The target is a GntR family transcriptional regulator from Microbacteriaceae, possibly just one domain of it. The binder, an antibody Fv, meets it at a site made largely of loops, bordered by helices and strands.

Target sequence: MLIRLDYASSIGLAEQIAGAVRQSIRDGVLSAGEGLPAARALASVLGVNVHTVFRAYSLLRVAGVVEVRQGRGARVLPPPEELPKDVVDAIEALVRGAASRGVVRQQLIRYLEEMS

Starting antibody: VH: QVQLQQSDAELVKPGASVKISCKASGYTFTGYANHWAKQKPEQGLEWIGYIDLSRGIIKYNEKFKGKATLTADKSSSTAYMQLNSLTSEDSAVYFCKRSDLDHWGQGTTLTVSS VL: DIQMTQSPASLSVSVGETVTITCRASENVVFHLAWYQQKQGKSPQLLVYAAVNLADGVPSRFSGSGSGTQYSLKINSLQSEDFGSYYCQHSYTSNRTFGGGTRLEIK

Predicted starting complex, target first:
Amino acid sequence: MLIRLDYASSIGLAEQIAGAVRQSIRDGVLSAGEGLPAARALASVLGVNVHTVFRAYSLLRVAGVVEVRQGRGARVLPPPEELPKDVVDAIEALVRGAASRGVVRQQLIRYLEEMS
Amino acid sequence: QVQLQQSDAELVKPGASVKISCKASGYTFTGYANHWAKQKPEQGLEWIGYIDLSRGIIKYNEKFKGKATLTADKSSSTAYMQLNSLTSEDSAVYFCKRSDLDHWGQGTTLTVSS
Amino acid sequence: DIQMTQSPASLSVSVGETVTITCRASENVVFHLAWYQQKQGKSPQLLVYAAVNLADGVPSRFSGSGSGTQYSLKINSLQSEDFGSYYCQHSYTSNRTFGGGTRLEIK
């Protein structure tokens, strides 16, 4: 995974690192299930603060691009399975409605499991 | 459980073609790239290539271009490798594996014999 | 293509000994390196990914280390089930070259 940082850019370094990871995934250089370098190791190679890399990996985790397991580093997640647009729209509306009423995602998941 | 089940061993004549299958189960097939490797007896592993259906990417080791053709069938969750113009140098065990590196097929032994 | 030079090619050791296997890349692979174990007649099994992370179920006597062009797999206090072949593989580029392998045998 080749990462080139632009220190003159208005885009922060963490966002640039996350963008490079996403580009590597789009190009097929990184595939689902593959591990990312340890944050400290990548920070040393890039010459940035380790917290910059932690933040980049956190951006990727929150976006569902990677998973992070304690003591095991980050691995690329497979892309989400595509659903018909009308089903996606309904799910988004459900998630928004549940969130506004304090219903957590796990409750929704269990309810859906029981409907089948 | 994630499983990769490869087709049975093949005994073929020089000049023929063979198609080795790798049937995936226990996961979303299109979510991972499928890799192939070759291992001759008492020798190391050679990477052949991979297919990634979700990105529409197929990559080959230059050494195997023209020798190997990678395909996949979404509906059967099966990856395929076709080997053409077989010679004794193609006699080997062939493995498929998932891109996460943890999951390998059991191997398919190919014997090319006159 | 990135060449992977693995050493030693073979090693004869006793149970309880500590072993280090080395893999040298022709270019910096930036920790995009995996280690596999293969027992005779079996498929390879992942030991280490991203140079330093143990795969699920791998005993803690295994460890990966290194950076840049040089990486190592260390096996502390060898067990009888550890004998077999070991391979490194880089994943820094689309061409996923393997090392030549190390055969670990009982002395």
């Amino acid at each position: 995974m080749l990462i080139r940082l632009d220190y003159a850019s208005s885009i922060g370094l963490a966002e640039q690192i996350a963008g490079a990871v996403r580009q590597s995934i789009r190009d097929g250089v990184l595939s689902a299930g593959e591990g990312l370098p340890a944050a400290r190791a990548l920070a040393s190679v890039l010459g940035v603060n380790v917290h910059t890399v932690f933040r980049a990996y956190s951006l990727l985790r929150v976006a569902g691009v990677v998973e992070v397991r304690q003591g095991r580093g980050a691995r690329v997640l497979p892309p989400p399975e595509e659903l018909p647009k009308d089903v996606v729209d309904a799910i988004e509306a459900l998630v928004r409605g549940a969130a506004s009423r304090g219903v957590v995602r796990q409750q929704l998941i269990r309810y859906l499991e029981e409907m089948s | 459980q994630v499983q990769l089940q490869q087709s049975d061993a093949e005994l073929v004549k020089p000049g023929a073609s063979v198609k080795i299958s790798c049937k995936a189960s226990g996961y979303t097939f299109t979510g991972y790239a499928n890799h192939w490797a070759k291992q001759k007896p008492e020798q190391g592993l050679e990477w052949i290539g991979y297919i990634d259906l979700s990105r529409g990417i197929i990559k080959y080791n230059e050494k195997f271009k023209g020798k190997a053709t990678l395909t996949a069938d979404k509906s059967s969750s099966t990856a395929y490798m076709q080997l053409n113009s077989l010679t004794s140098e193609d006699s080997a065990v062939y493995f498929c594996k998932r891109s996460d590196l943890d999951h390998w097929g059991q191997g398919t032994t190919l014997t090319v014999s006159s | 293509d990135i060449q992977m030079t693995q050493s030693p090619a073979s090693l004869s050791v006793s149970v309880g000994e500590t072993v280090t296997i080395t893999c040298r890349a022709s270019e910096n692979v930036v920790f995009h390196l995996a280690w596999y174990q293969q027992k005779q007649g079996k498929s390879p099994q992942l030991l280490v990914y991203a140079a330093v992370n143990l795969a699920d179920g791998v005993p803690s006597r295994f460890s990966g280390s290194g950076s840049g062009t040089q990486y190592s797999l260390k096996i502390n206090s060898l067990q009888s089930e550890d004998f077999g072949s070991y391979y490194c593989q880089h994943s820094y580029t689309s061409n996923r070259t393997f090392g030549g392998g190390t055969r670990l045998e009982i002395k």

Residues are numbered sequentially along each chain, not by an antibody convention. All structures and binding outcomes here are computed, and none has been measured. Each candidate is built on and compared with the current lead, initially the starting antibody.

## Candidate 1: heavy-chain S99V

Q: Heavy-chain Ser99, in CDR-H3, hydrogen-bonds to the backbone of target Ala32. How does S99V change binding?

A: It erodes predicted binding. Valine packs against target Glu34 but has no hydroxyl for the backbone bond, a likely cost. Light-chain Ser91 gains a bond to Glu34, while links to target Arg72 and Arg75 disappear.

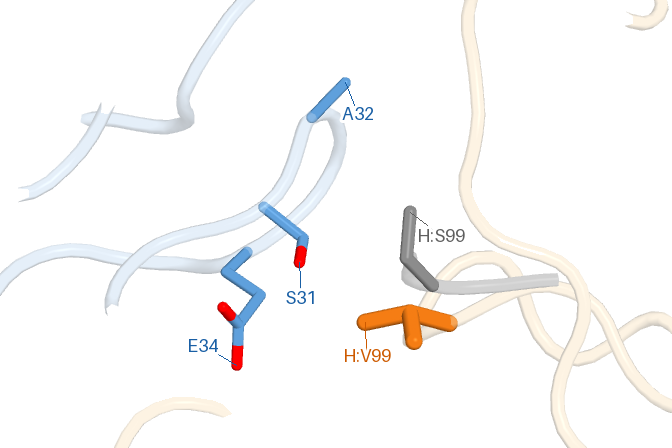
Heavy-chain S99V beside target Ser31, Ala32 and Glu34, with the old side chain gray, the new one orange and target residues blue. The close-ups each come from a single predicted structure, whose polar contacts are dashed; a bond that most other predictions lack is treated as absent in the text.

## Candidate 2: light-chain D56Y

Q: Light-chain Asp56, in CDR-L2, forms salt bridges with target Arg69 and Arg72. Is binding preserved, improved or reduced following D56Y?

A: Preserved, the prediction says, though tyrosine makes no lasting target contact. The bridges may add little, as is common when water competes for exposed charges. The current lead stays.

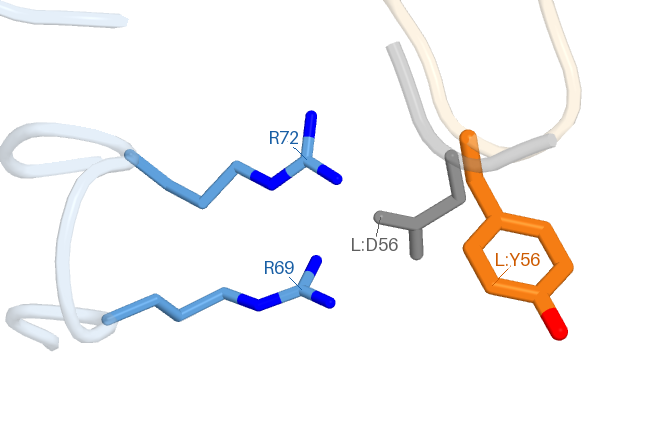
Light-chain D56Y with target Arg69 and Arg72.

## Candidate 3: light-chain D56Q + R96V

Q: Light-chain Asp56 pairs with those arginines, while Arg96, in CDR-L3, forms a salt bridge with target Glu34 and bonds to the Val29 backbone. Is D56Q + R96V a gain, loss or wash?

A: A large predicted loss, with no reliable bound arrangement. Since position 56 tolerates tyrosine, suspicion falls on losing Arg96, but this pair cannot settle it.

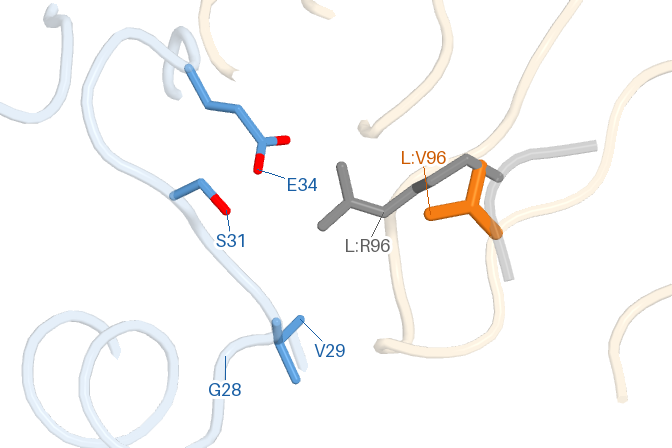
Light-chain R96V with target Gly28, Val29, Ser31 and Glu34.

## Candidate 4: heavy-chain S99H + D100K

Q: In CDR-H3, heavy-chain Ser99 and Asp100 both hydrogen-bond to the target's Ala32 backbone. Asp100 also rests against Gly33 and bonds to Arg75 through a backbone group. Would you expect S99H + D100K to destabilise the complex?

A: Yes, severely in the model, which cannot place the antibody with confidence. Added bulk and a reversed charge may disrupt this close approach, though the two replacements cannot be separated.

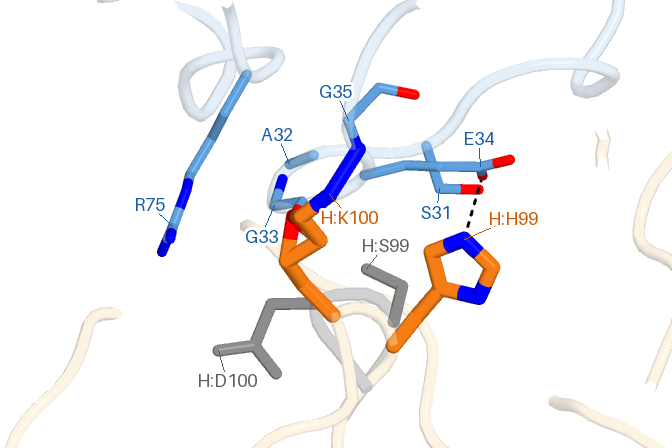
Heavy-chain S99H + D100K with target Ser31 through Gly35 and Arg75.

## Candidate 5: light-chain A50G

Q: Light-chain Ala50, in CDR-L2, packs against target Gly35. What would you expect from A50G?

A: Expect weaker binding. Glycine keeps no steady contact, light-chain Tyr49 also leaves Gly35, and heavy-chain Asp100 loses its bond to target Arg75. Alanine's methyl probably fills the space beside a target residue that has no side chain.

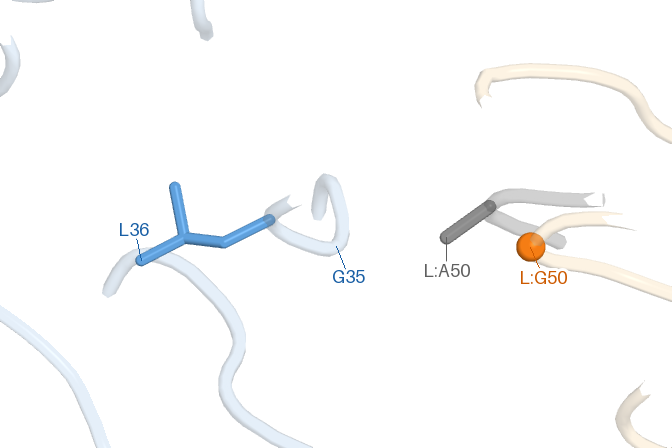
Light-chain A50G with target Gly35 and Leu36.

## Candidate 6: heavy-chain D100N + light-chain Y92W

Q: Heavy-chain Asp100 touches target Ala32, Gly33 and Arg75. Light-chain Tyr92, in CDR-L3, packs on target Met1 and pairs with it backbone to backbone. What does D100N + Y92W do to binding?

A: It sharply erodes predicted binding, leaving no trustworthy pose. The lost charge, the larger ring or both could be responsible.

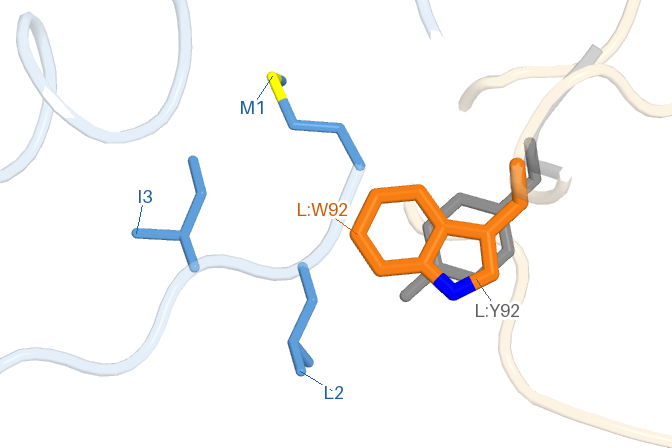
Light-chain Y92W with target Met1, Leu2 and Ile3.

## Candidate 7: heavy-chain Y32V + light-chain Y49F

Q: Heavy-chain Tyr32, in CDR-H1, packs on target Ala32 and Pro78. Light-chain framework residue Tyr49 lies against target Gly35 and Arg75 and bonds to the Arg72 backbone. Does Y32V + Y49F preserve, improve or reduce binding?

A: The prediction is reduced binding. Valine only grazes Ala32, and phenylalanine packs on Arg72 without the bond. The heavy chain gains contacts at target Ser31 and Ala32, but links to Ile25, Gly35 and Arg75 go. The interface seems to shift, and neither replacement can be blamed alone.

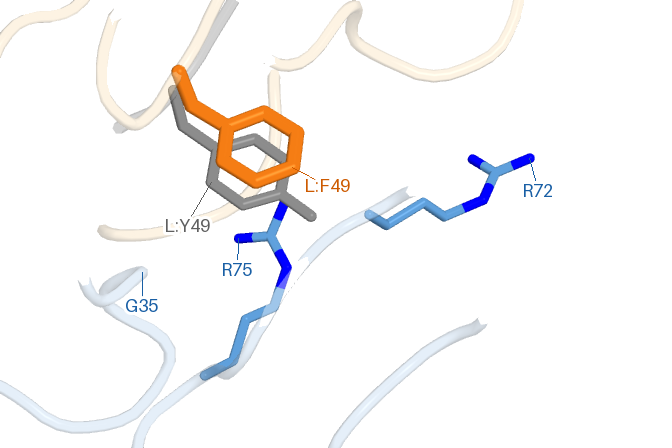
Light-chain Y49F with target Gly35, Arg72 and Arg75.

## Candidate 8: light-chain F31I

Q: Light-chain Phe31, in CDR-L1, packs against target Pro37 and Ala41. A quick check on F31I: gain, loss or wash?

A: A predicted loss. Isoleucine touches the same residues, while several contacts with target Arg75 vanish elsewhere. A flat ring may seat better on this nonpolar patch than a branched side chain.

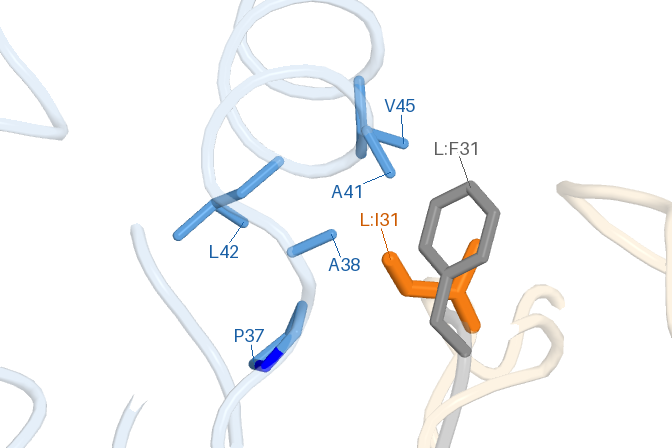
Light-chain F31I with target Pro37, Ala38, Ala41, Leu42 and Val45.

## Candidate 9: heavy-chain A33S

Q: Heavy-chain Ala33, in CDR-H1, only brushes target Ser31. Would you expect A33S to destabilise the complex?

A: No, predicted stability stays about the same. Serine hydrogen-bonds to Ser31, but that may merely replace a bond to water. The current lead keeps alanine.

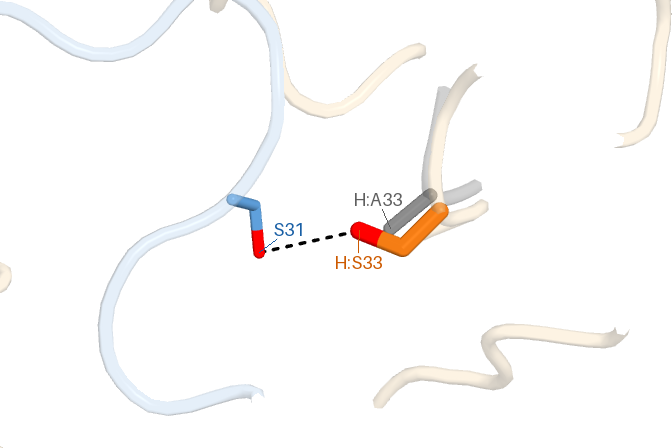
Heavy-chain A33S with target Ser31.

## Candidate 10: light-chain S91T

Q: Light-chain Ser91, in CDR-L3, lightly touches target Val29 and Glu34. What would you expect from S91T?

A: Expect stronger binding. Threonine just grazes Glu34, so the contacts do not explain the gain, though its extra methyl might steady the loop. This candidate becomes the current lead.

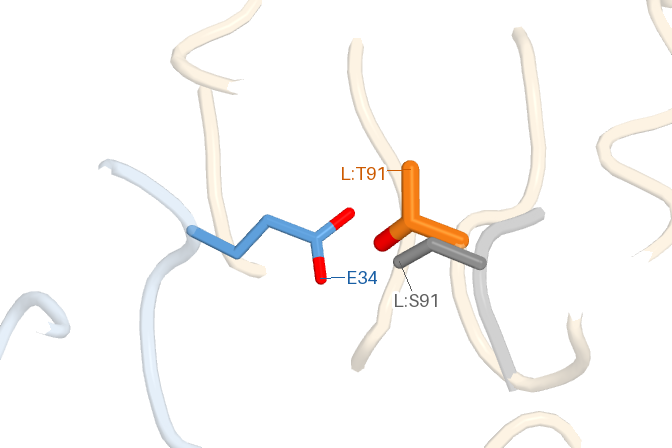
Light-chain S91T with target Glu34.

## Candidate 11: light-chain N53S

Q: Light-chain Asn53, in CDR-L2, packs against target Arg72. How does N53S affect binding?

A: It leaves predicted binding about as is. The shorter serine hardly reaches Arg72, suggesting that this packing matters little. Asparagine stays.

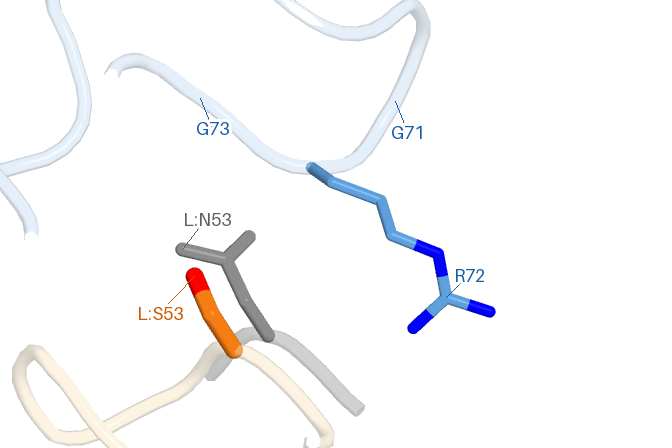
Light-chain N53S with target Gly71, Arg72 and Gly73.

## Candidate 12: light-chain R96V

Q: Light-chain Arg96 bonds to the target's Val29 backbone and pairs with Glu34. Is binding preserved, improved or reduced following R96V alone?

A: Greatly reduced in the prediction, and no dependable pose emerges. Valine has neither the reach, the charge nor the hydrogen-bond donors of arginine, which probably anchors this target loop. This replacement could by itself account for candidate 3.

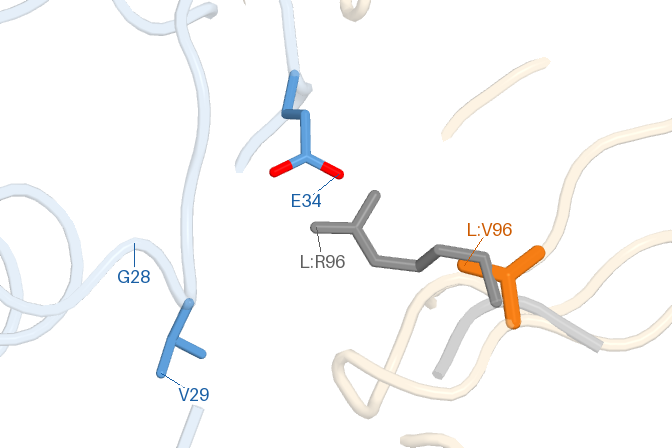
Light-chain R96V with target Gly28, Val29 and Glu34.

## Candidate 13: heavy-chain G31F

Q: Heavy-chain Gly31, in CDR-H1, makes glancing contact with target Ala32, Pro78 and Pro79. Is G31F a gain, loss or wash?

A: A large predicted loss. Phenylalanine does pack on both prolines, so the contacts offer no explanation. The loop may need glycine's small size or backbone freedom.

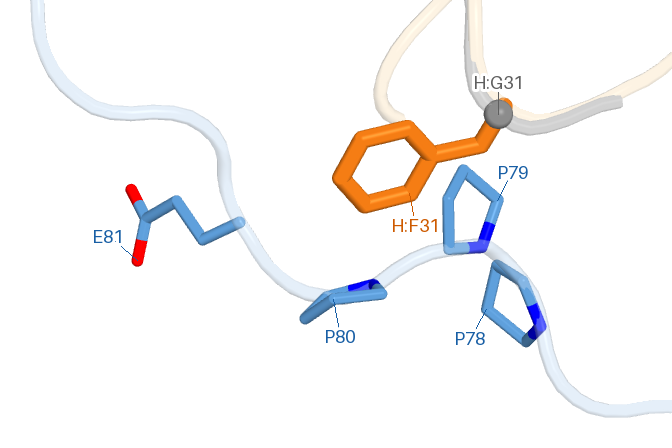
Heavy-chain G31F with target Pro78, Pro79, Pro80 and Glu81.

## Candidate 14: heavy-chain S54Y

Q: Heavy-chain Ser54, in CDR-H2, has no consistent contact with the target. Would you expect S54Y to destabilise the complex?

A: No, the complex is predicted to be stabilised. Tyrosine reaches target Pro79. Aromatic rings pair well with proline, and this one probably adds packing without displacing anything. The replacement joins S91T in the current lead.

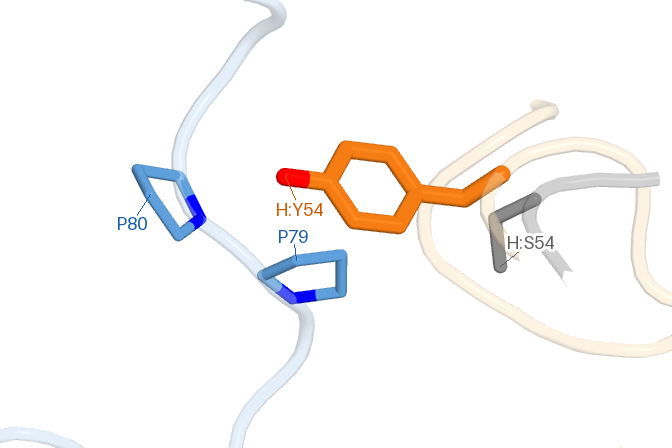
Heavy-chain S54Y with target Pro79 and Pro80.

## Candidate 15: light-chain Y49Q + V52T

Q: Light-chain Tyr49 packs on target Gly35 and Arg75 and bonds to the Arg72 backbone, while Val52, in CDR-L2, makes no regular contact. What would you expect from Y49Q + V52T?

A: Expect stronger binding. Glutamine packs on target Glu34 and bonds to the Gly35 backbone, and threonine skims Ala38. Light-chain Phe31 takes over target Val45 from light-chain Val30, and heavy-chain Asp100 and Asp102 let go of Arg75. The new backbone bond may help, though this pair cannot apportion credit. Both replacements enter the current lead.

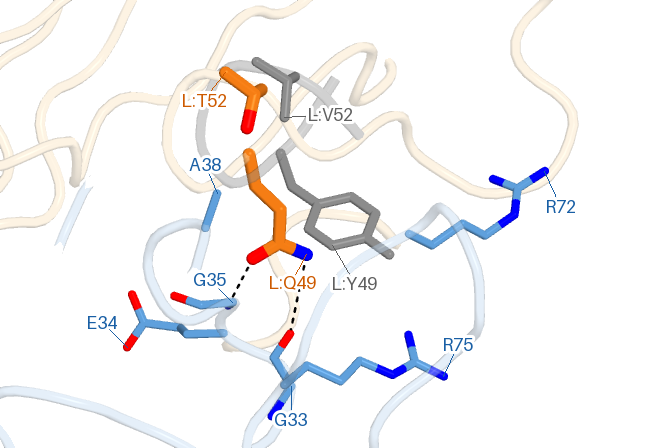
Light-chain Y49Q + V52T with target Gly33, Glu34, Gly35, Ala38, Arg72 and Arg75.

## Candidate 16: light-chain Q49Y

Q: Light-chain Gln49 contacts target Glu34 and the Gly35 backbone. How does Q49Y change binding when Thr52 stays in place?

A: It erodes predicted binding, even though tyrosine regains its old contacts and both heavy-chain links to target Arg75 return. Glutamine itself therefore contributes, probably because its amide suits the Gly35 backbone. Losing Arg75 contacts may have been more symptom than cause in earlier candidates. Gln49 is kept.

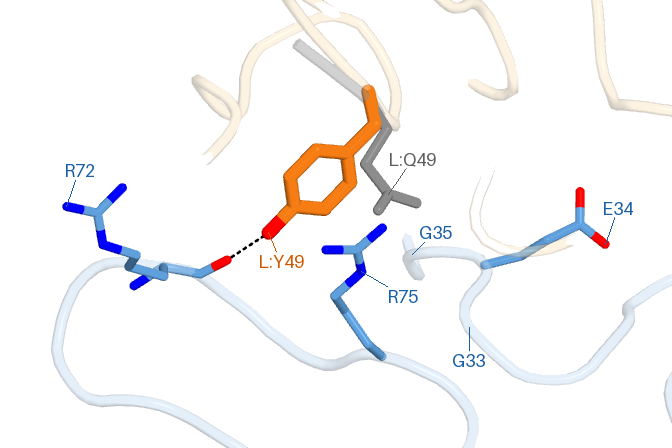
Light-chain Q49Y with target Gly33, Glu34, Gly35, Arg72 and Arg75.

## The final design

The best design is candidate 15, carrying heavy-chain S54Y and light-chain Y49Q + V52T + S91T. It is predicted to bind far better than the starting antibody, with a confidently modelled interface.

Final sequence: VH: QVQLQQSDAELVKPGASVKISCKASGYTFTGYANHWAKQKPEQGLEWIGYIDLYRGIIKYNEKFKGKATLTADKSSSTAYMQLNSLTSEDSAVYFCKRSDLDHWGQGTTLTVSS VL: DIQMTQSPASLSVSVGETVTITCRASENVVFHLAWYQQKQGKSPQLLVQAATNLADGVPSRFSGSGSGTQYSLKINSLQSEDFGSYYCQHTYTSNRTFGGGTRLEIK

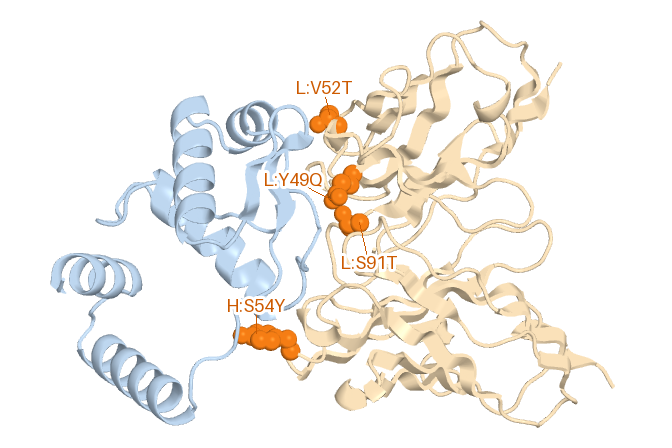
The whole final complex, with the target pale blue, the binder pale orange and side chains that differ from the start as orange spheres.

## What this target wants

The predictions favor a binder that grips the target loop from Gly28 to Gly35, largely through its backbone. That calls for a long, positive side chain at light-chain 96 to reach Val29 and Glu34, glutamine at light-chain 49, alanine at light-chain 50 and a small hydroxyl-bearing residue at heavy-chain 99. Threonine is preferred to serine at light-chain 91, for unclear reasons.

Around this loop, the models favor aromatic rings on nonpolar patches: light-chain Phe31 on target Pro37, Ala41 and Val45, and heavy-chain Tyr54 on target Pro79. Heavy-chain Tyr32 and Asp100 and light-chain Tyr92 seem worth keeping, though they are only ever replaced in pairs.

Salt bridges to target Arg69, Arg72 and Arg75 appear dispensable, and an extra bond to Ser31 brings no predicted benefit. The predictions argue against removing light-chain Arg96, trimming light-chain Ala50, enlarging heavy-chain Ser99 or putting a bulky ring in place of heavy-chain Gly31.